# Editing a nanobody against a Lactobacillaceae tail assembly chaperone

The target is a tail assembly chaperone from Lactobacillaceae, or possibly one domain of it.

Target sequence: MLKLDLRNKDGKVEHFQETFVPALKLIEGLKLTPENFPDLDESDWMEKNAEFMASCFEDKSVTKQRILDGVAAWDFNKVFNTFNQQLFGIDPKKVAASESAEKKH

Starting nanobody (numbered sequentially, like the target): QVQLQESGGGLVQAGGSLRVSCAASGRTLSFINVAWFRQAPGKEREFLAAMSVGGKAYYGDSVRGRFTISRDYAKNSVDLQLDGLRPEDTAVYYCAAQFGGFRLSRESNYYYWGQGTQVTVSS

Co-folded model of the target and the binder:
Amino acid sequence: MLKLDLRNKDGKVEHFQETFVPALKLIEGLKLTPENFPDLDESDWMEKNAEFMASCFEDKSVTKQRILDGVAAWDFNKVFNTFNQQLFGIDPKKVAASESAEKKH
Amino acid sequence: QVQLQESGGGLVQAGGSLRVSCAASGRTLSFINVAWFRQAPGKEREFLAAMSVGGKAYYGDSVRGRFTISRDYAKNSVDLQLDGLRPEDTAVYYCAAQFGGFRLSRESNYYYWGQGTQVTVSS
């Protein structure tokens, strides 16, 4: 299950989720590498990663621009990393109370 | 949550070699860009090398030709071979991970960090 929380222009947090994401999205995600896109700078990567996240939702209100507008600037890397943990089936922090090793940097 | 564990640090004579390894707890590193950094006492953390999810290696200028990053598929680890060690290489060596293709040498792009492994090079 993918989850994404986006703040709207009124300051309210909207909750989006997908219960089915095609396996094709894993292939597409694995191809988002610096060697496949050697000329992209950091801002280009933010846009490409936001576009990828949006593409995983059937809800078409979840767009690249909606994500870039709805995620705080200082949270974007964390949001993208959390999204990929959900997508690739990496162990999510469902037992966060026992997970004390989150790096604070 | 990805939790990273470094191993392979220790004491070595100048000119010697060590291999440090980075493994994720219970999970594959296959979908993750992994990098090695080091920090000597009183110095800023320094980028050493990165292995992209696509398998390409990237190196910092200070370690070019001496350190080699590689992925060990059998051990599910990303290793850094440290050759030609000098006393100035003495530091805590950290493994770090990120998703996506963000600039691999910038430490602020890494969200997951290990505890570090000490490498000490005696003269």

All structures here are computed, so every effect on binding is a prediction rather than a measurement.

## Round 1

Problem: How does F31I + Y111L, replacing aromatics in CDR1 and CDR3, compare with the starting design?

Solution: It is a far better predicted binder and becomes the incumbent. I31 keeps phenylalanine's contacts with target L30 and F88, while L111 retains target K78 and adds N81. Elsewhere, binder V53 meets target L30, and binder Y58 and Y112 hydrogen-bond to the backbone of target E35 and N81, respectively. Smaller hydrophobic side chains may let the loops settle closer, though neither edit can be credited alone.

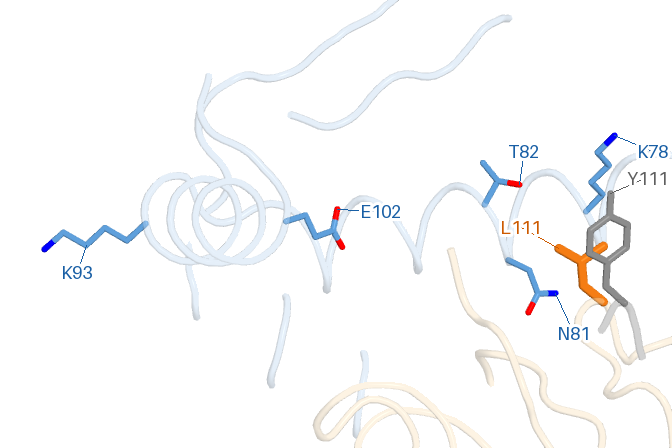
Y111L near target K78, N81 and T82, with the old side chain gray, the new one orange and target residues blue. Dashes in these pictures mark polar contacts in a single prediction; the text counts only contacts that most of the models share.

## Round 2

Problem: What follows from placing two asparagines in CDR2 with G54N + Y58N?

Solution: Binding becomes far less likely, by the model, which finds no reliable placement for the nanobody. In the incumbent, G54 lies beside target T33 and E35, and Y58 hydrogen-bonds to that glutamate. Asparagine may crowd the first position or fall short at the second.

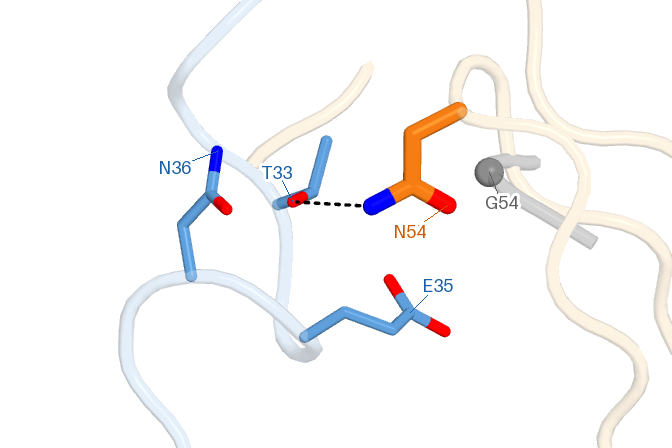
G54N beside target T33, E35 and N36.

## Round 3

Problem: What does Y58L, in CDR2, do on its own?

Solution: The variant is predicted to bind more weakly. Leucine has no hydroxyl to replace tyrosine's hydrogen bonding to target E35, and it finds no lasting partner. Binder V53 and K56 also lose touch with target L30 and E35, respectively, suggesting that tyrosine steadies the whole loop.

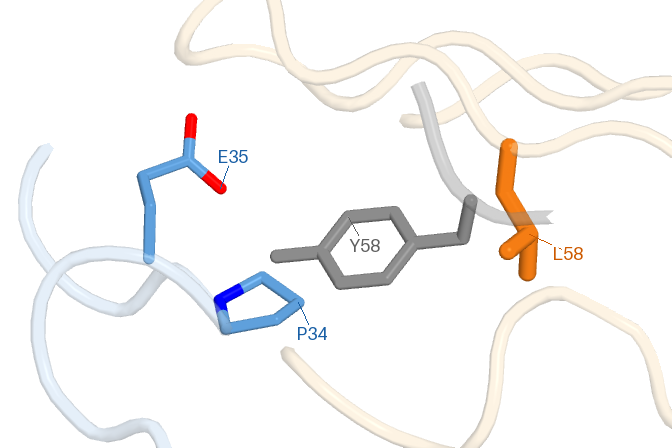
Y58L with target P34 and E35.

## Round 4

Problem: How does the end of CDR3 respond to L111M + Y112L?

Solution: The modelled interface deteriorates sharply. M111 preserves the contacts with target K78 and N81, but L112 gives up tyrosine's hydrogen bonds to target N81 and Q85, making it the likelier cause. Binder V2 gains target I90, while the V53 contact and Y58 backbone bond from round 1 disappear.

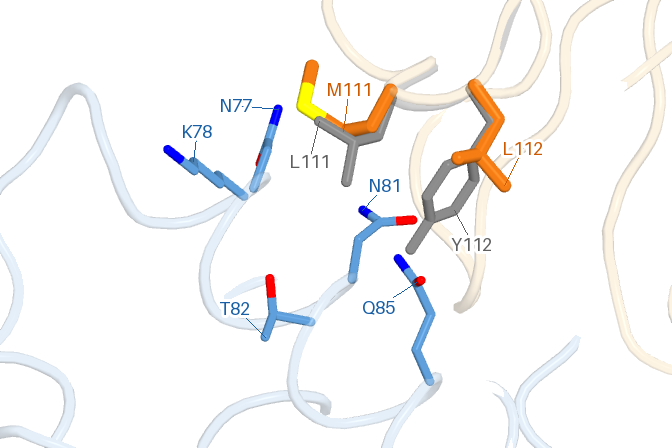
L111M + Y112L near target K78, N81 and Q85.

## Round 5

Problem: What happens when G100I + S108A makes CDR3 more hydrophobic?

Solution: The result is a much poorer predicted binder, with no dependable docked arrangement. Binder G100 only grazes target L32 and F80, as S108 does target N77. A branched isoleucine may not fit where glycine sits, although the pairing leaves the cause open.

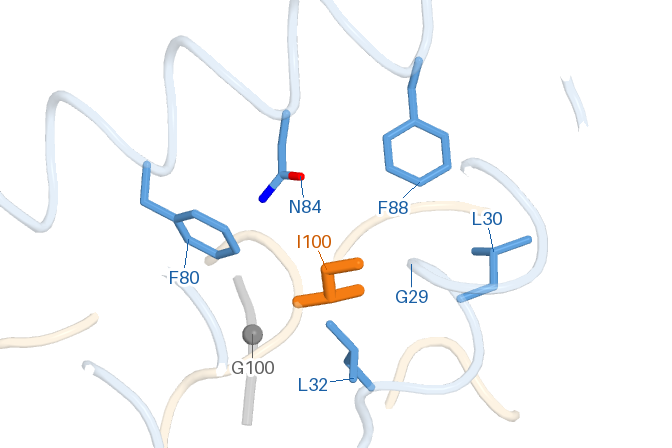
G100I amid target L30, L32, F80 and F88.

## Round 6

Problem: How does V34T + Q98V + S105D, spanning CDR1 and CDR3, fare?

Solution: It is predicted to bind far more tightly, and all three edits enter the incumbent. Direct contacts do not explain why. Binder positions 34 and 105 have no steady target partner before or after, and V98 merely brushes target N81, as glutamine did, along with N77.

Binder Y58 gains target P34, while binder G101, F102 and L111 lose their links to target W45, F76 and K78, respectively. A change in loop shape is plausible, but no single edit can take the credit.

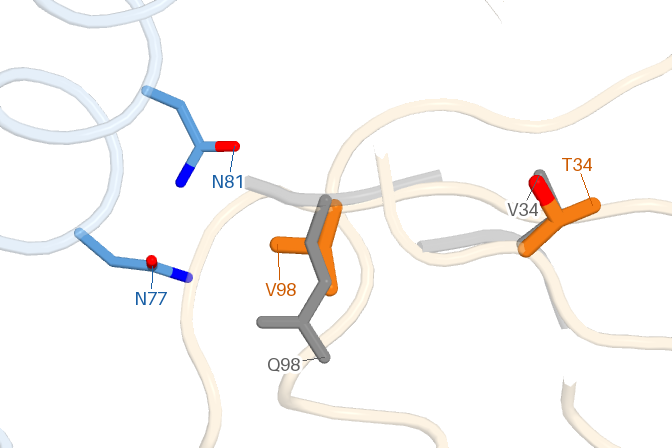
Q98V and V34T, with target N77 and N81.

## Round 7

Problem: What is the effect of F99L, which swaps a CDR3 ring for a branched chain?

Solution: The design is predicted to bind much worse. Phenylalanine rests against target F80, N81, N84, Q85, F88 and I90. Leucine keeps the backbone hydrogen bond to N81 but stops nestling against F80, N81 and F88. This helical surface appears to need the broad aromatic ring, and new contacts from binder F102 and R103 do not compensate.

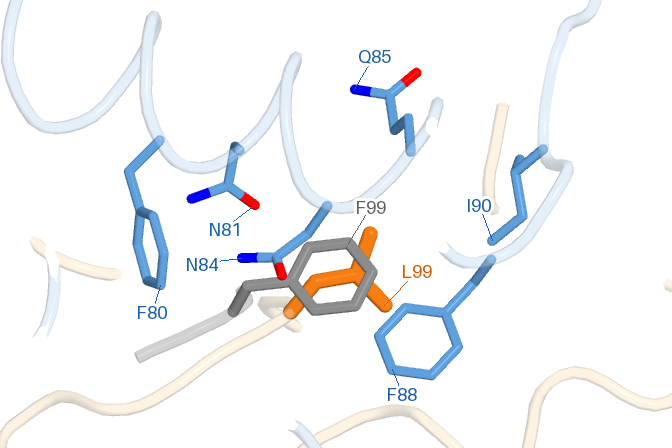
F99L among target F80, N81, N84, Q85, F88 and I90.

## Round 8

Problem: What comes of adding a negative charge to CDR3 with G100E?

Solution: By the model, the nanobody is far less likely to bind, and its position becomes uncertain. Glycine makes only slight contact with target F80, yet replacing it is enough to upset the complex. Together with round 5, this suggests a need for little bulk or for glycine's backbone freedom.

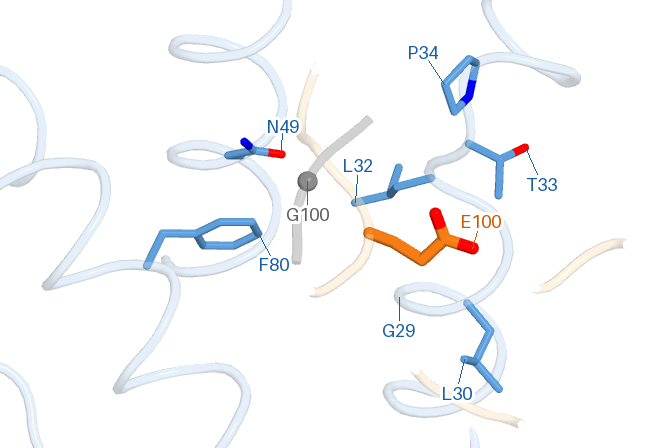
G100E near target L30, L32, N49 and F80.

## Round 9

Problem: How does G101Q, at the next CDR3 glycine, compare with the incumbent?

Solution: It is a poorer predicted binder. Where glycine skims target L32, P34 and W45, glutamine presses against these and T33 and hydrogen-bonds to the L32 backbone. Binder Y58, however, loses target P34. The added contacts do not account for the outcome, and may come at the price of loop strain.

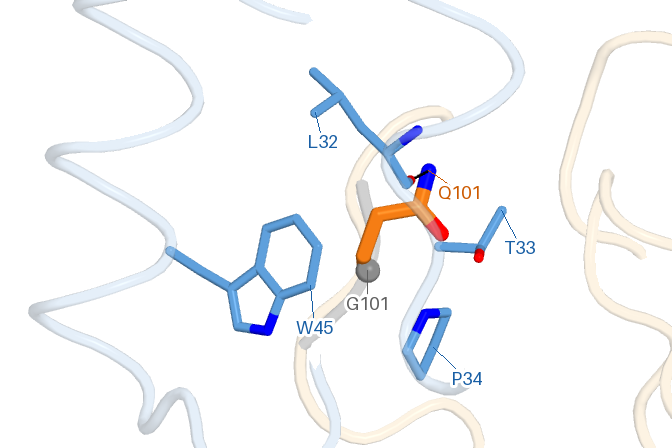
G101Q beside target L32, T33, P34 and W45.

## Round 10

Problem: What does Y112E do at the end of CDR3?

Solution: Predicted binding is much weaker. Tyrosine lies against target N81 and hydrogen-bonds to Q85, whereas glutamate hardly reaches N81. Binder F99 also loses target F88. Since both leucine and glutamate accompany large losses here, the position probably needs tyrosine's combination of ring and hydroxyl.

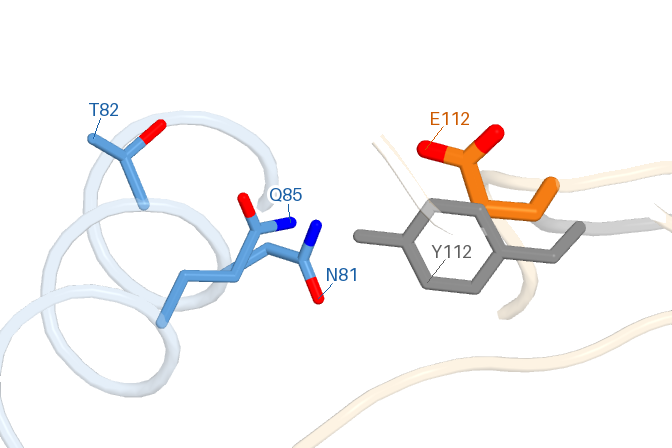
Y112E near target N81, T82 and Q85.

## Round 11

Problem: What follows when G54P stiffens CDR2?

Solution: The modelled interface deteriorates greatly. Proline sits more firmly against target T33 and E35 than glycine does, and binder Y112 gains contact with target Q85. However, binder V53 leaves target L30, and Y58 loses both target P34 and its bond to the E35 backbone. Glycine probably permits a turn that positions these neighbours.

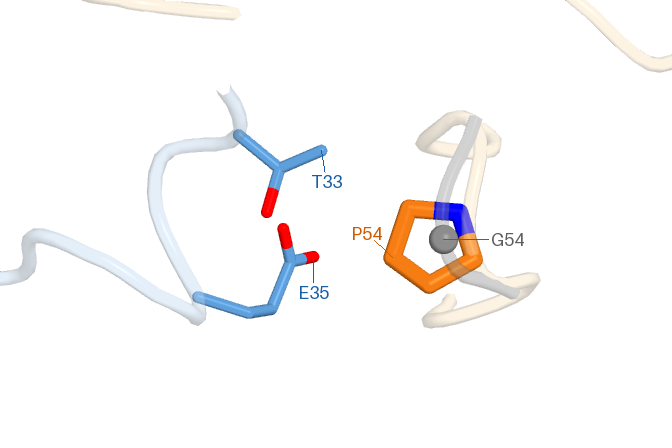
G54P with target T33 and E35.

## Round 12

Problem: How does K56G + G100F + L111R, across CDR2 and CDR3, fare?

Solution: This is a far poorer predicted binder, for which no trustworthy complex emerges. The edits remove the lysine touching target E35, put a ring on the glycine beside target F80, and place a charge where leucine meets target N77 and N81. Round 8 makes G100F a suspect, but the effects cannot be separated.

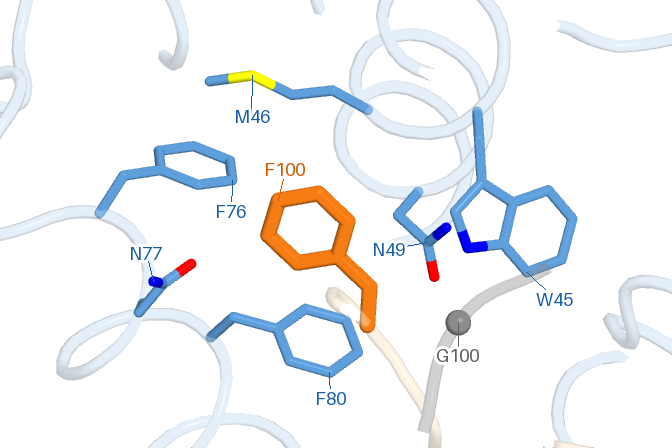
G100F near target W45, N49, F76 and F80.

## Round 13

Problem: What results from V53M in CDR2 together with F102K in CDR3?

Solution: The pair is predicted to bind far more weakly. M53 keeps target L30 and adds T33. K102 trades phenylalanine's contacts with target D41, E42 and W45 for a hydrogen bond to N77, and binder F99 loses target F88. Binder R103 and Y112 make new contacts, but these seem a poor exchange for the aromatic ring, although M53 may share the blame.

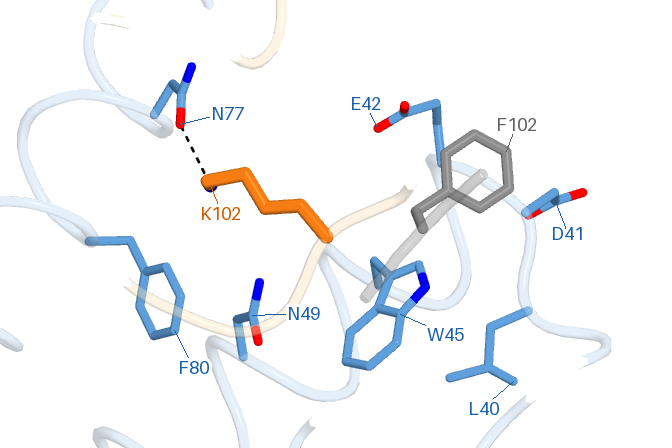
F102K near target D41, E42, W45 and N77.

## Round 14

Problem: What does I32L, moving a side-chain branch in CDR1, do?

Solution: The modelled interface improves, and the edit joins the incumbent. Neither side chain touches the target steadily, so the effect is presumably indirect, perhaps through how the loops fit together. Binder S52 gains target T33 and Y112 gains a hydrogen bond to target D91, while I31 gives up target L30.

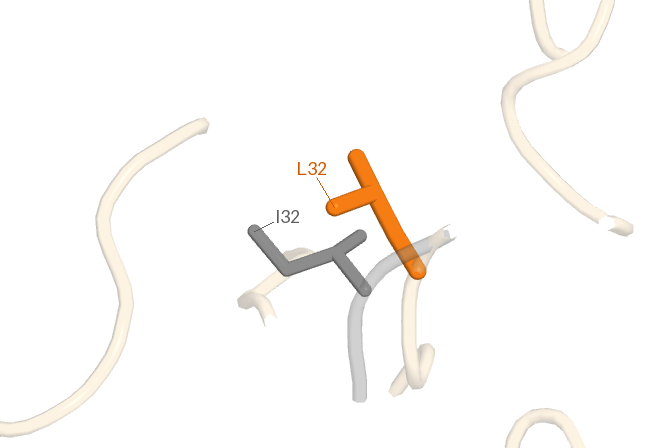
I32L in the binder, with no target residue close enough to be drawn.

## Round 15

Problem: How does Y58F + G101R + Y112M, in CDR2 and CDR3, compare?

Solution: It is predicted to bind far worse, and the nanobody shifts on the target. F58 loses tyrosine's hydrogen bonds to target E35, and M112 loses those to target Q85 and D91. R101 bonds to target N77 in place of glycine's backbone bonds to L32 and N49. Binder I31, F99 and G100 gain contacts, but dismantling so much polar anchoring at once probably outweighs them.

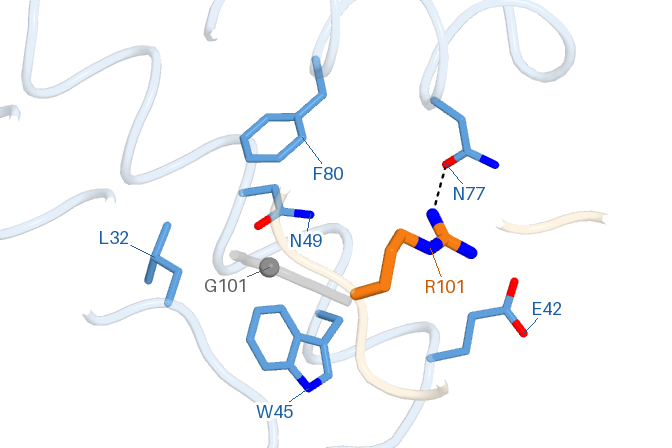
G101R near target L32, W45, N49 and N77.

## Round 16

Problem: What happens when F99N + G101D makes CDR3 more polar?

Solution: The model finds binding much less likely and cannot settle on a complex. Asparagine removes the ring that covers target F88 and I90, while aspartate adds bulk and charge where the binder backbone approaches target L32 and N49. Rounds 7 and 9 suggest that either edit could contribute.

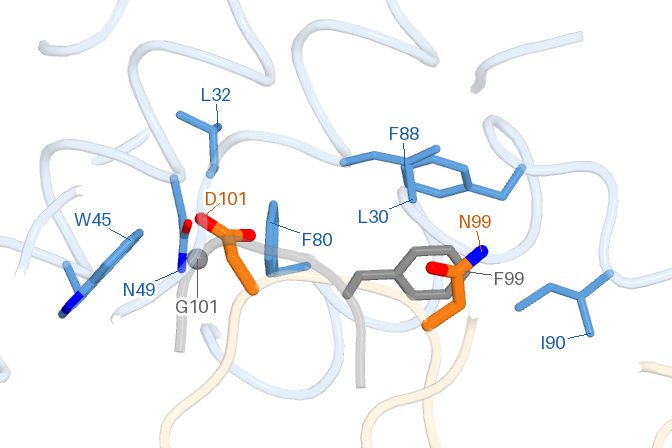
G101D and F99N, with target L32, N49, F88 and I90.

## Round 17

Problem: What is the effect of shortening two CDR3 side chains with L111A + Y112T?

Solution: Predicted binding is far weaker. A111 still touches target N81, but T112 loses the bonds to target Q85 and D91, its hydroxyl probably held too close to the backbone to reach them. Binder R106 gains a salt bridge to target E42 and I31 exchanges target I90 for L30, while S52 and G101 lose target T33 and N49, respectively.

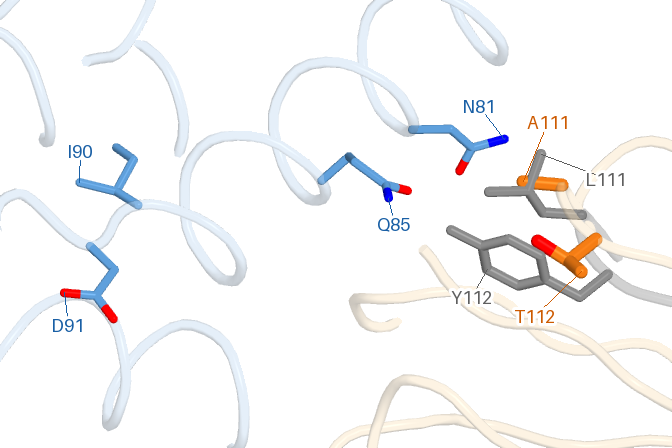
L111A + Y112T near target N81, Q85 and D91.

## Round 18

Problem: How does G100K + F102I, in the middle of CDR3, fare?

Solution: The variant is a much poorer predicted binder and docks differently. K100 makes only glancing contacts, including target E42, N49 and F80, and I102 meets target W45 instead of N77 and F80. Binder F99 regains its backbone bond to target N81, but S52, Y58 and G101 lose their holds on target T33, P34 and L32, respectively. Bulk at position 100 may again displace the loop, though F102I could also contribute.

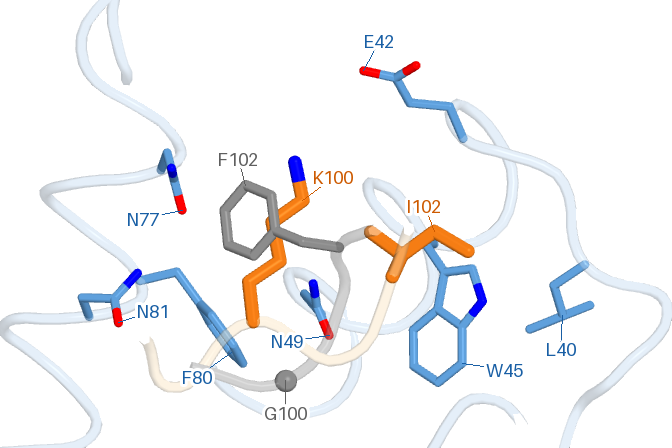
G100K + F102I near target W45, N49, N77 and F80, with the old binder superimposed on the new pose.

## What the predictions favor

The best design is the incumbent from round 14, carrying F31I + I32L + V34T + Q98V + S105D + Y111L. It is a far better predicted binder than the start, and its interface is modelled with confidence.

Final sequence: QVQLQESGGGLVQAGGSLRVSCAASGRTLSILNTAWFRQAPGKEREFLAAMSVGGKAYYGDSVRGRFTISRDYAKNSVDLQLDGLRPEDTAVYYCAAVFGGFRLDRESNYLYWGQGTQVTVSS

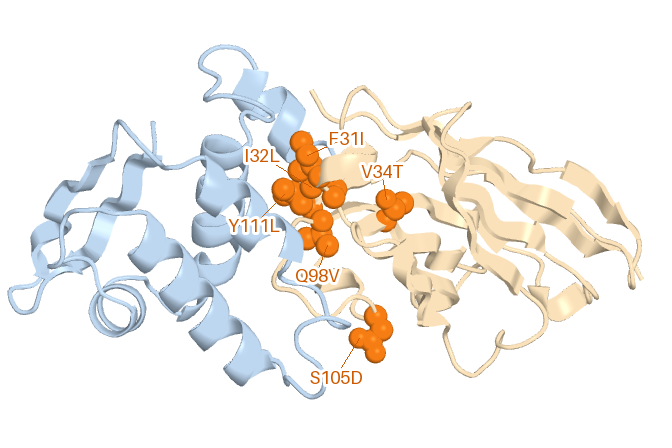
The final complex, with the target pale blue, the binder pale orange and side chains that differ from the start as orange spheres.

On the target's helices, the predictions favor phenylalanine at binder position 99, covering target N84, Q85, F88 and nearby I90, with binder I31 alongside. Binder F102, against target N77 and F80, also seems worth keeping, though it is never changed alone. Leucine suits position 111, beside target N81.

At the polar sites they favor tyrosines, which combine reach with hydrogen bonding: binder Y58 for target P34 and E35, and Y112 for target Q85 and D91. Binder S52 and K56 also engage target E35, while V53 and L104 offer hydrophobic surface to target L30 and P34, respectively.

The predictions favor glycine at binder positions 54, 100 and 101, probably so that the loops can turn and approach closely. They argue against enlarging those glycines, shrinking F99 or replacing either tyrosine, even when new contacts appear. The predicted gains come instead from smaller hydrophobic residues at positions 31 and 111, tested together, and from edits that make little or no direct contact with the target.